Mutating a minibinder against Cys-tRNA(Pro)/Cys-tRNA(Cys) deacylase

The target is Cys-tRNA(Pro)/Cys-tRNA(Cys) deacylase from Actinomycetes.

Target sequence: MVGRSTPATALLDANGIPYRLHGYDHRKGTRSYGAEAVEQLGVPAARVLKTLVALVDGSPVTAVLAVERELAPKALARARHGRRAVLADSSTAQRRTGYHLGAVSPLARKTSMPLVLDSAATEFDTVYVSAGRRGLEIELAPSALRELTGASTASISR

Starting binder sequence: MTNEEIKKAFLKYFKKQYGGKLPIKDKEFEKMIDKLLSEGGDLFEKFEKIKEYMEKNKEKFKKLQ

Structure prediction before any mutation:
């Protein structure tokens, strides 16, 4: 039975990666999706990550960092050996990932692109990322996330 | 991960869920995943449709097992 599987969990299962799936009833109209996840799951905000698409000198890059932090564009550009980073607009982010904003998973994205994991996240045994649907979070080791995605690690938040 | 790597992972996942053999031809499944990854729109919702399709075809395959 394929049950509650998502593109992200199917990818994890196929690669034998341990994870835990956490669900909650998502409230319609929530404007701070990260805050809702933190509240509903009862977990530290530092462990709940958001997935953003940025353009570094026009080239798309995925940035993964705690919902409570802000992306540091100059740091991201430096980590990618580029000059300037800006967040991608919503249509670009959705097209590149195949996910809706507020539910972007760093896993099973439609377009392969480099991924940078904020180094602050690597200090935890497990972190939470979207499973690709609001109200559904995947808990996994940051090292497993890095190995599956090929993510580099850098200090990219402020 | 490339689209090809994702497709191989999905094939492996679904085969495992159905006892090692899909309830449809492998090539048919591969075409469905190619469309999933190339088309615009909601990856999650399209994946749900594939799961529904596989479940509907499950009854056909249990006669052959």
């Amino acid at each position: 039975m394929v049950g509650r599987s998502t593109p992200a969990t199917a990818l994890l299962d196929a690669n034998g990666i341990p994870y835990r799936l956490h669900g909650y009833d998502h409230r319609k109209g929530t404007r701070s999706y990260g805050a809702e996840a933190v509240e509903q799951l009862g977990v530290p905000a530092a462990r709940v990550l958001k997935t953003l698409v940025a353009l570094v000198d026009g080239s798309p890059v995925t940035a993964v960092l705690a919902v409570e932090r802000e992306l540091a564009p100059k740091a991201l550009a430096r980590a990618r050996h580029g000059r300037r980073a800006v967040l991608a607009d919503s249509s670009t982010a959705q097209r590149r990932t195949g996910y809706h904003l507020g539910a972007v998973s760093p896993l099973a994205r439609k377009t392969s692109m480099p991924l940078v994991l904020d180094s602050a996240a690597t200090e935890f045994d497990t972190v939470y990322v979207s499973a690709g649907r609001r109200g559904l979070e995947i808990e996994l080791a940051p090292s497993a996330l890095r190995e599956l995605t090929g993510a580099s690690t850098a200090s990219i938040s402020r | 991960m490339t689209n090809e790597e994702i497709k191989k992972a999905f094939l492996k996942y679904f085969k495992k869920q159905y006892g090692g053999k899909l309830p449809i031809k492998d090539k048919e499944f591969e075409k469905m995943i190619d469309k999933l990854l190339s088309e615009g729109g909601d990856l999650f919702e399209k994946f749900e449709k594939i799961k529904e399709y596989m479940e509907k075809n499950k009854e056909k395959f249990k006669k052959l097992q």

Every structure and outcome here is predicted by computation, and none has been measured.

Trial 1 changes Phe61 to Leu in the starting binder's third helix, at a position with no lasting target contact. The variant ranks better and becomes the reference, the design that further mutations are made on and compared with. Leu61 makes no lasting contact either, so the interface does not explain the gain.

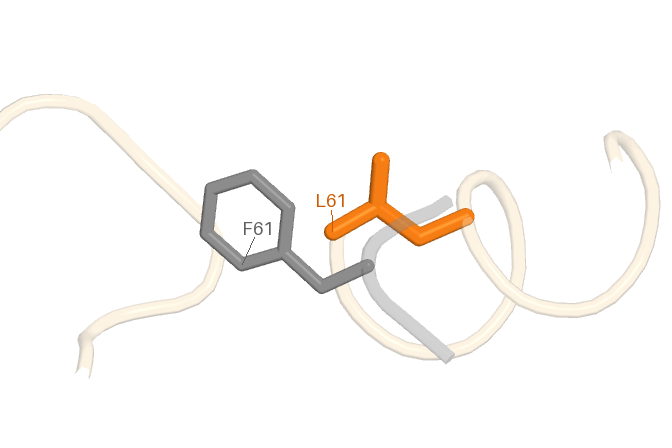
Phe61 to Leu, with the old binder overlaid on the new pose and no target residue in range; close-ups show old side chains gray, new ones orange and target residues blue. Dashes in these pictures mark polar contacts in a single prediction; only those that persist from model to model count as bonds in the text.

Trial 2 pairs Leu43 to Lys with Phe44 to Ser. Leu43 rests against target Pro7, Gly98, Tyr99 and Lys110, and Phe44 against target Thr6, Gly132 and Arg133. The modelled interface deteriorates sharply. Both new residues hydrogen bond to the target backbone, but the ring's packing disappears, as do backbone bonds to target Lys110 and Ser112. Polar contacts seem a poor exchange for hydrophobic packing here.

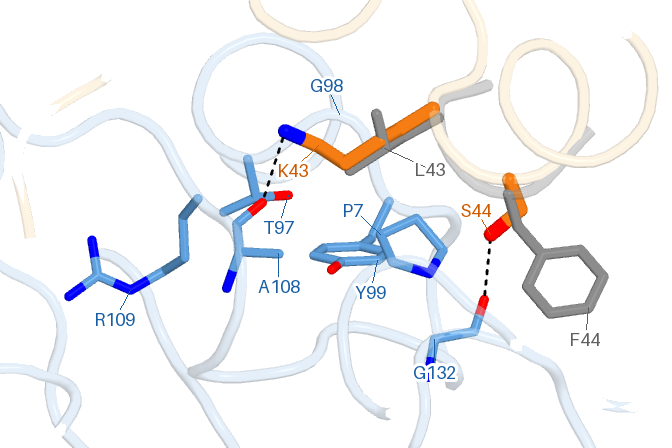
Leu43 to Lys and Phe44 to Ser, near target Pro7, Gly98, Tyr99 and Gly132.

Trial 3 takes Tyr13 to Arg in the first helix. The tyrosine lies against target Val2, Ser5, Ala10 and Asp13 and hydrogen bonds to the backbone of target Met1. This ranks far worse. The variant cannot be placed reliably, but a flexible, charged chain probably cannot replace the flat ring.

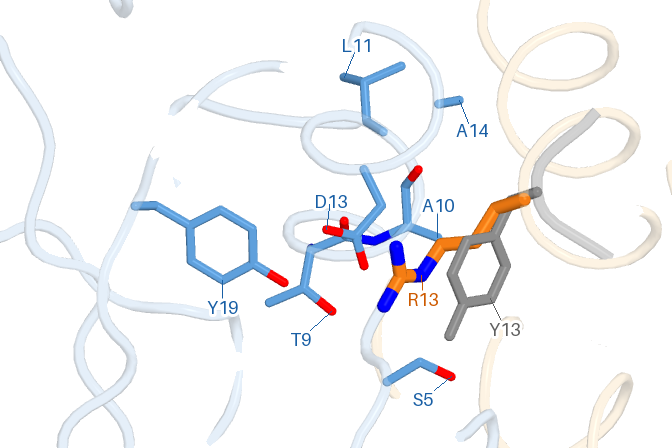
Tyr13 to Arg, overlaid on the earlier pose, near target Ser5, Ala10 and Asp13.

Trial 4 combines Phe14 to Tyr and Lys51 to Gln. Both original residues touch target Val2, and the lysine hydrogen bonds to the target backbone at Val2, Gly3 and Ser5. The pair is predicted to destabilize the complex greatly. The new contacts are uncertain; losing the lysine's amino group may matter, but the two effects cannot be separated.

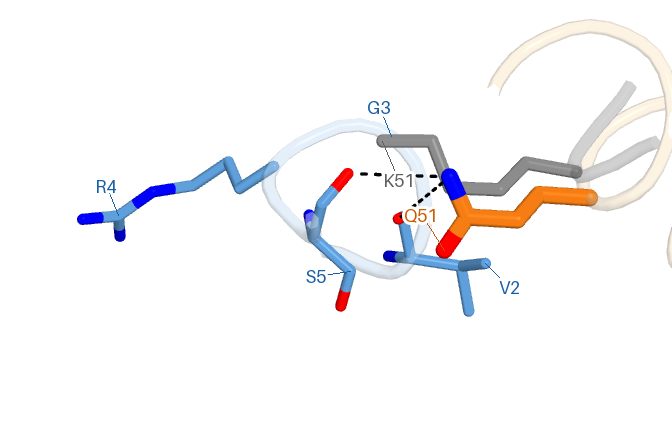
Lys51 to Gln, beside target Val2 through Ser5.

Trial 5 mutates Leu43 to Asp and Phe44 to Asp, where the binder covers target Pro7, Tyr99, Thr6 and Arg133. Predicted binding diminishes steeply, and no dependable pose emerges. Burying adjacent carboxylates likely costs too much in lost hydration, even with positive target residues nearby.

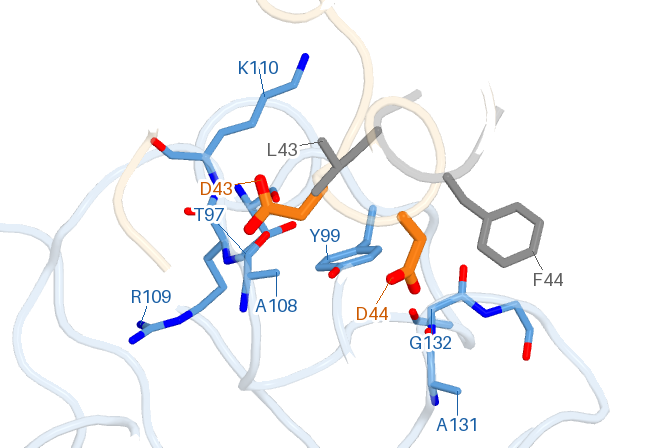
Leu43 to Asp and Phe44 to Asp, overlaid on the earlier pose, near target Tyr99, Lys110 and Arg133.

Trial 6 introduces Ala9 to Pro and Glu39 to Asp. Ala9 grazes target Leu11, Ala14 and Asn15, while Glu39 bonds through its backbone to target Lys110. The design ranks worse. Asp39 keeps that bond and Pro9 meets target Leu11, but binder Met1 loses its contacts. Proline, which lacks a backbone amide hydrogen, may distort the first helix.

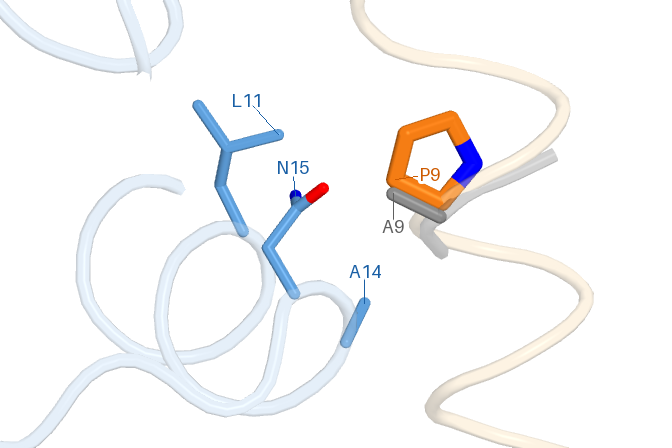
Ala9 to Pro, with target Leu11, Ala14 and Asn15.

Trial 7 makes Phe44 to Tyr, against target Thr6, Gly132 and Arg133, and Lys51 to Met, at the target's N-terminal backbone. The modelled interface deteriorates badly. Tyr44 retains Thr6 and Arg133, while Met51 touches target Ser5 without hydrogen bonding. Binder Tyr13 and Phe14 both lose target Val2, suggesting that the lysine helps hold this segment in place.

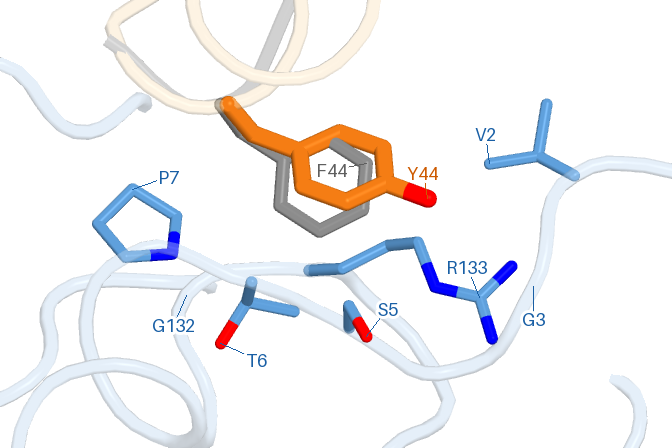
Phe44 to Tyr, with target Thr6, Gly132 and Arg133.

Trial 8 brings Tyr13 to Phe together with Lys46 to Gln. Tyr13 contacts target Met1, Val2, Ser5, Ala10 and Asp13; Lys46 has no consistent partner. The pair is predicted to boost binding and gives the new reference. Phe13 keeps the ring's packing without the bond to Met1, so the hydroxyl looks dispensable. Gln46 hydrogen bonds to target Lys110, plausibly replacing repulsion between like charges, though either mutation could supply the gain.

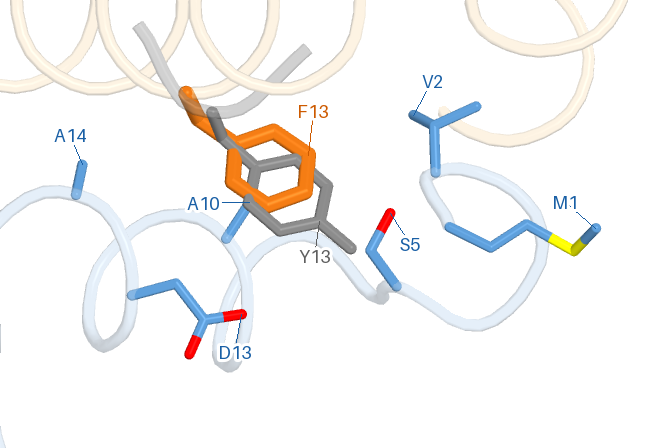
Tyr13 to Phe, with target Val2, Ser5, Ala10 and Asp13.

Trial 9 changes only Lys51 to Val. In this reference, the lysine touches target Val2 and bonds to the target backbone at Gly3 and Ser5. The variant ranks worse. Val51 still touches Val2 but cannot donate side-chain hydrogen bonds, which points to those bonds as the lysine's contribution.

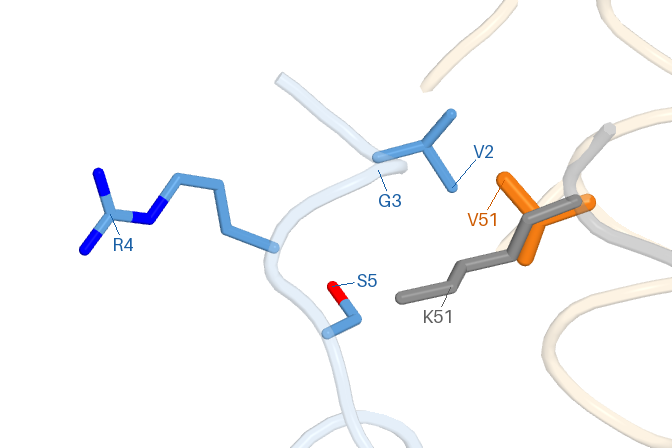
Lys51 to Val, beside target Val2 through Ser5.

Trial 10 joins Ile6 to Gln with Gly40 to Asp. Ile6 leans on target Leu11, and the Gly40 backbone bonds to target Lys110. The modelled interface improves, and both mutations enter the reference. Gln6 keeps Leu11 and adds a hydrogen bond to the backbone of target Arg109. Asp40 now lies against target Arg95, where opposite charges may help.

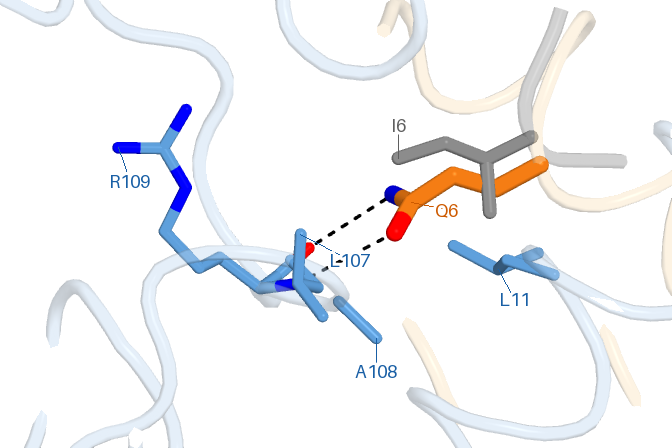
Ile6 to Gln, with target Leu11, Ala108 and Arg109.

Trial 11 tests Phe13 to Gln and Leu36 to Glu. Phe13 covers target Val2, Ser5, Ala10 and Asp13, and the Leu36 backbone bonds to target Lys110. The result ranks far worse, with no trustworthy placement. As with arginine at position 13, losing the ring is a likely cause, although Glu36 may contribute.

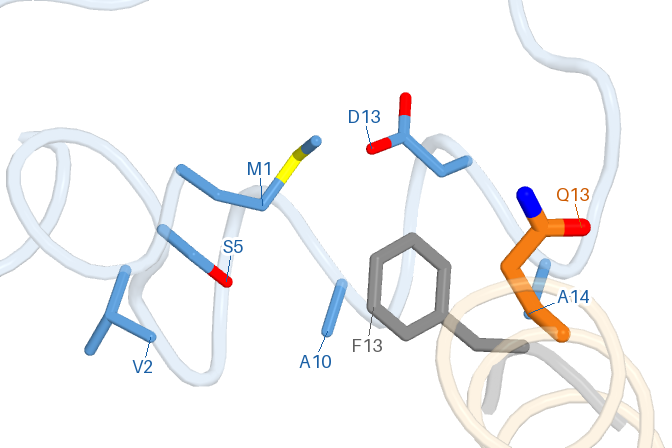
Phe13 to Gln, with target Val2, Ser5, Ala10 and Asp13.

Trial 12 makes Phe47 to Leu and Glu48 to Lys. Phe47 spans target Ser5, Thr6 and Pro7, whereas Glu48 only brushes Ser5. These mutations are predicted to diminish binding greatly. Leu47 reaches only Pro7, and Lys48 skims target Met1. Leucine is hydrophobic but may be too small for this stretch; the charge reversal could also count.

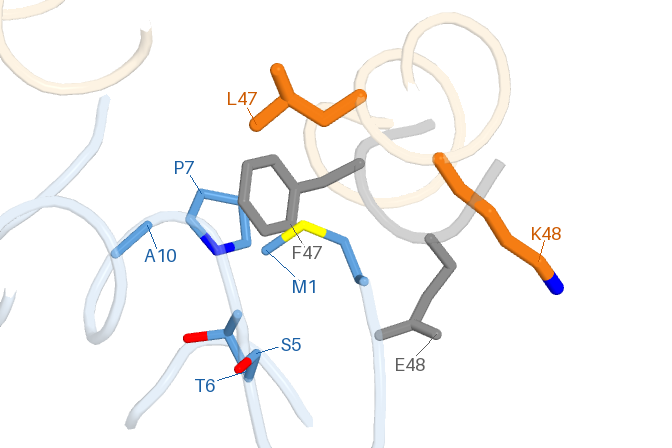
Phe47 to Leu and Glu48 to Lys, with target Met1, Ser5, Thr6 and Pro7.

Trial 13 takes Glu55 to Ala, at a position that just reaches target Val2. The ranking is essentially unchanged, and the reference stays. Ala55 has no persistent contact, so this glutamate probably adds little.

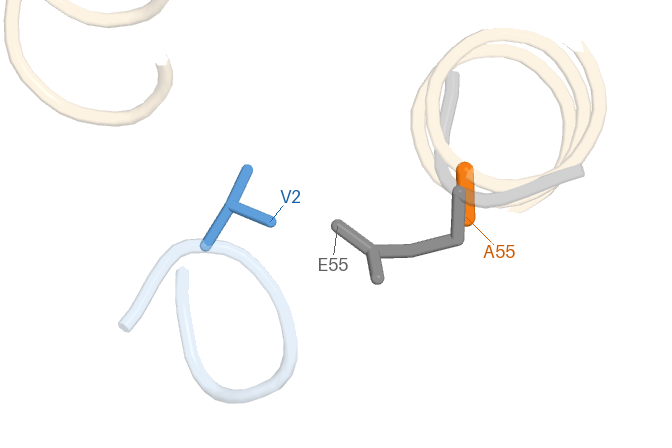
Glu55 to Ala, with target Val2.

Trial 14 couples Leu43 to Tyr with Phe47 to Ser. Leu43 sits among target Pro7, Gly98, Tyr99, Ala108 and Arg109, and Phe47 along target Ser5 to Pro7. A large destabilization of the complex is predicted. Tyr43 keeps the leucine's contacts and adds target Lys110, but Ser47 retains only Pro7. The missing ring at 47 is again a suspect, though tyrosine may also crowd its site.

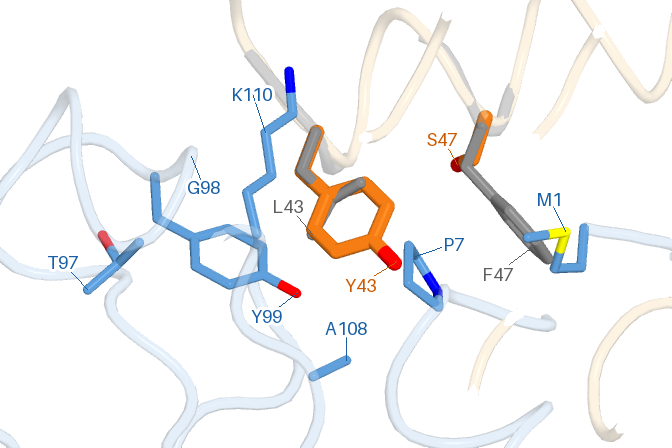
Leu43 to Tyr and Phe47 to Ser, with target Pro7, Gly98, Tyr99 and Lys110.

Trial 15 mutates Gln46 to Phe, replacing a side chain that hydrogen bonds to target Lys110. The modelled interface deteriorates. Phe46 finds no stable partner, and binder Asp40 leaves target Arg95. A neutral hydrogen bond acceptor apparently suits the neighboring lysine better than a ring does.

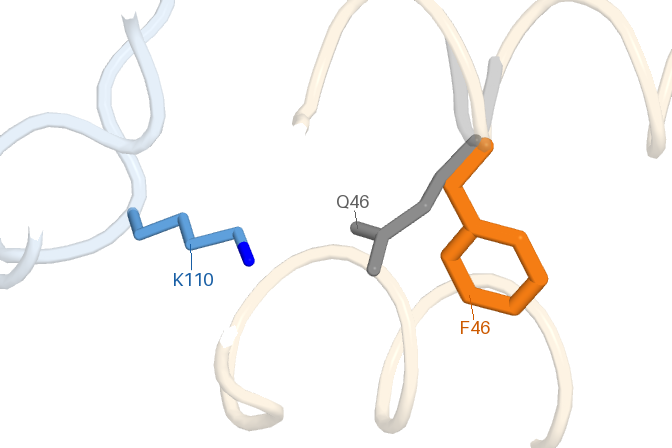
Gln46 to Phe, with target Lys110.

Trial 16 alters a binder loop with Glu39 to Tyr and Gly41 to Ser. The Glu39 backbone bonds to target Lys110, and Gly41 lightly contacts target Gly98 and Lys110. This ranks worse. Tyr39 hydrogen bonds to target Arg96 and Thr111, and the Ser41 backbone to Lys110, but binder Asp40 loses target Arg95 and binder Phe44 loses target Leu136. The new contacts may displace more useful ones.

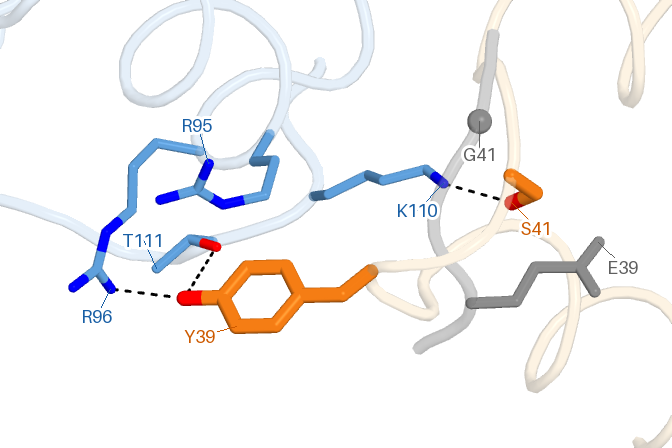
Glu39 to Tyr and Gly41 to Ser, with target Arg95, Arg96, Lys110 and Thr111.

Trial 17 changes Leu36 to Tyr, where the second helix offers a backbone bond to target Lys110. Predicted binding holds about level, and the reference is kept. Tyr36 makes the same bond, which presumably depends little on the side chain.

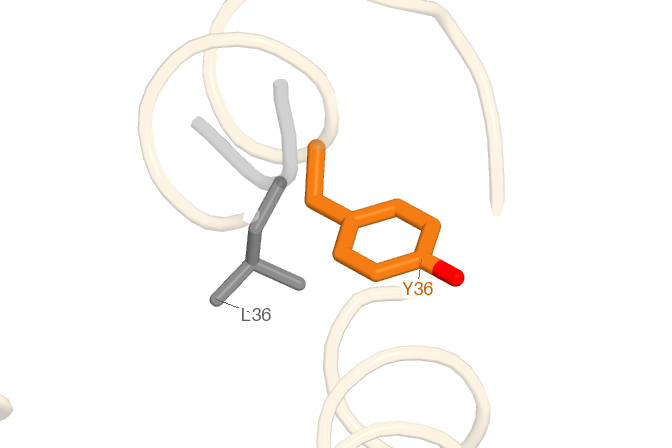
Leu36 to Tyr, with no target residue near enough to draw.

The best design overall comes from trial 10 and ranks far better than the start, with a confidently predicted interface. It carries Ile6 to Gln, Tyr13 to Phe, Gly40 to Asp, Lys46 to Gln and Phe61 to Leu.

Final binder sequence: MTNEEQKKAFLKFFKKQYGGKLPIKDKEFEKMIDKLLSEDGDLFEQFEKIKEYMEKNKEKLKKLQ

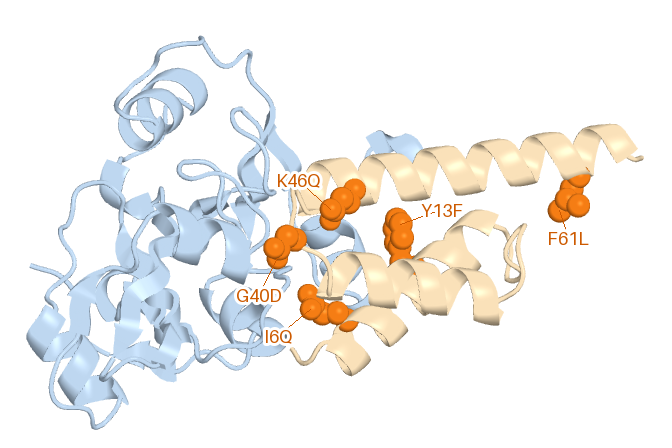
The final complex, with the target pale blue, the binder pale orange and side chains that differ from the start as orange spheres.

The predictions favor a binder with a hydrophobic center: an aromatic ring at 13 over target Val2 and Ala10, leucine at 43 against target Pro7 and Tyr99, and phenylalanines at 44 and 47 around target Thr6. They also favor lysine at 51, bonding to the target's N-terminal backbone, and glutamine at 46, facing target Lys110. Binder Gln6 and Asp40, beside target Arg109 and Arg95 respectively, are supported only as a pair.

The same predictions argue against removing the ring at binder position 13 or 47, putting charged or small polar residues at 43 and 44, giving up the hydrogen bonds at 46 or 51, and placing proline within the first helix. Several of these cautions rest on paired mutations; the most direct evidence is at 13, 46 and 51.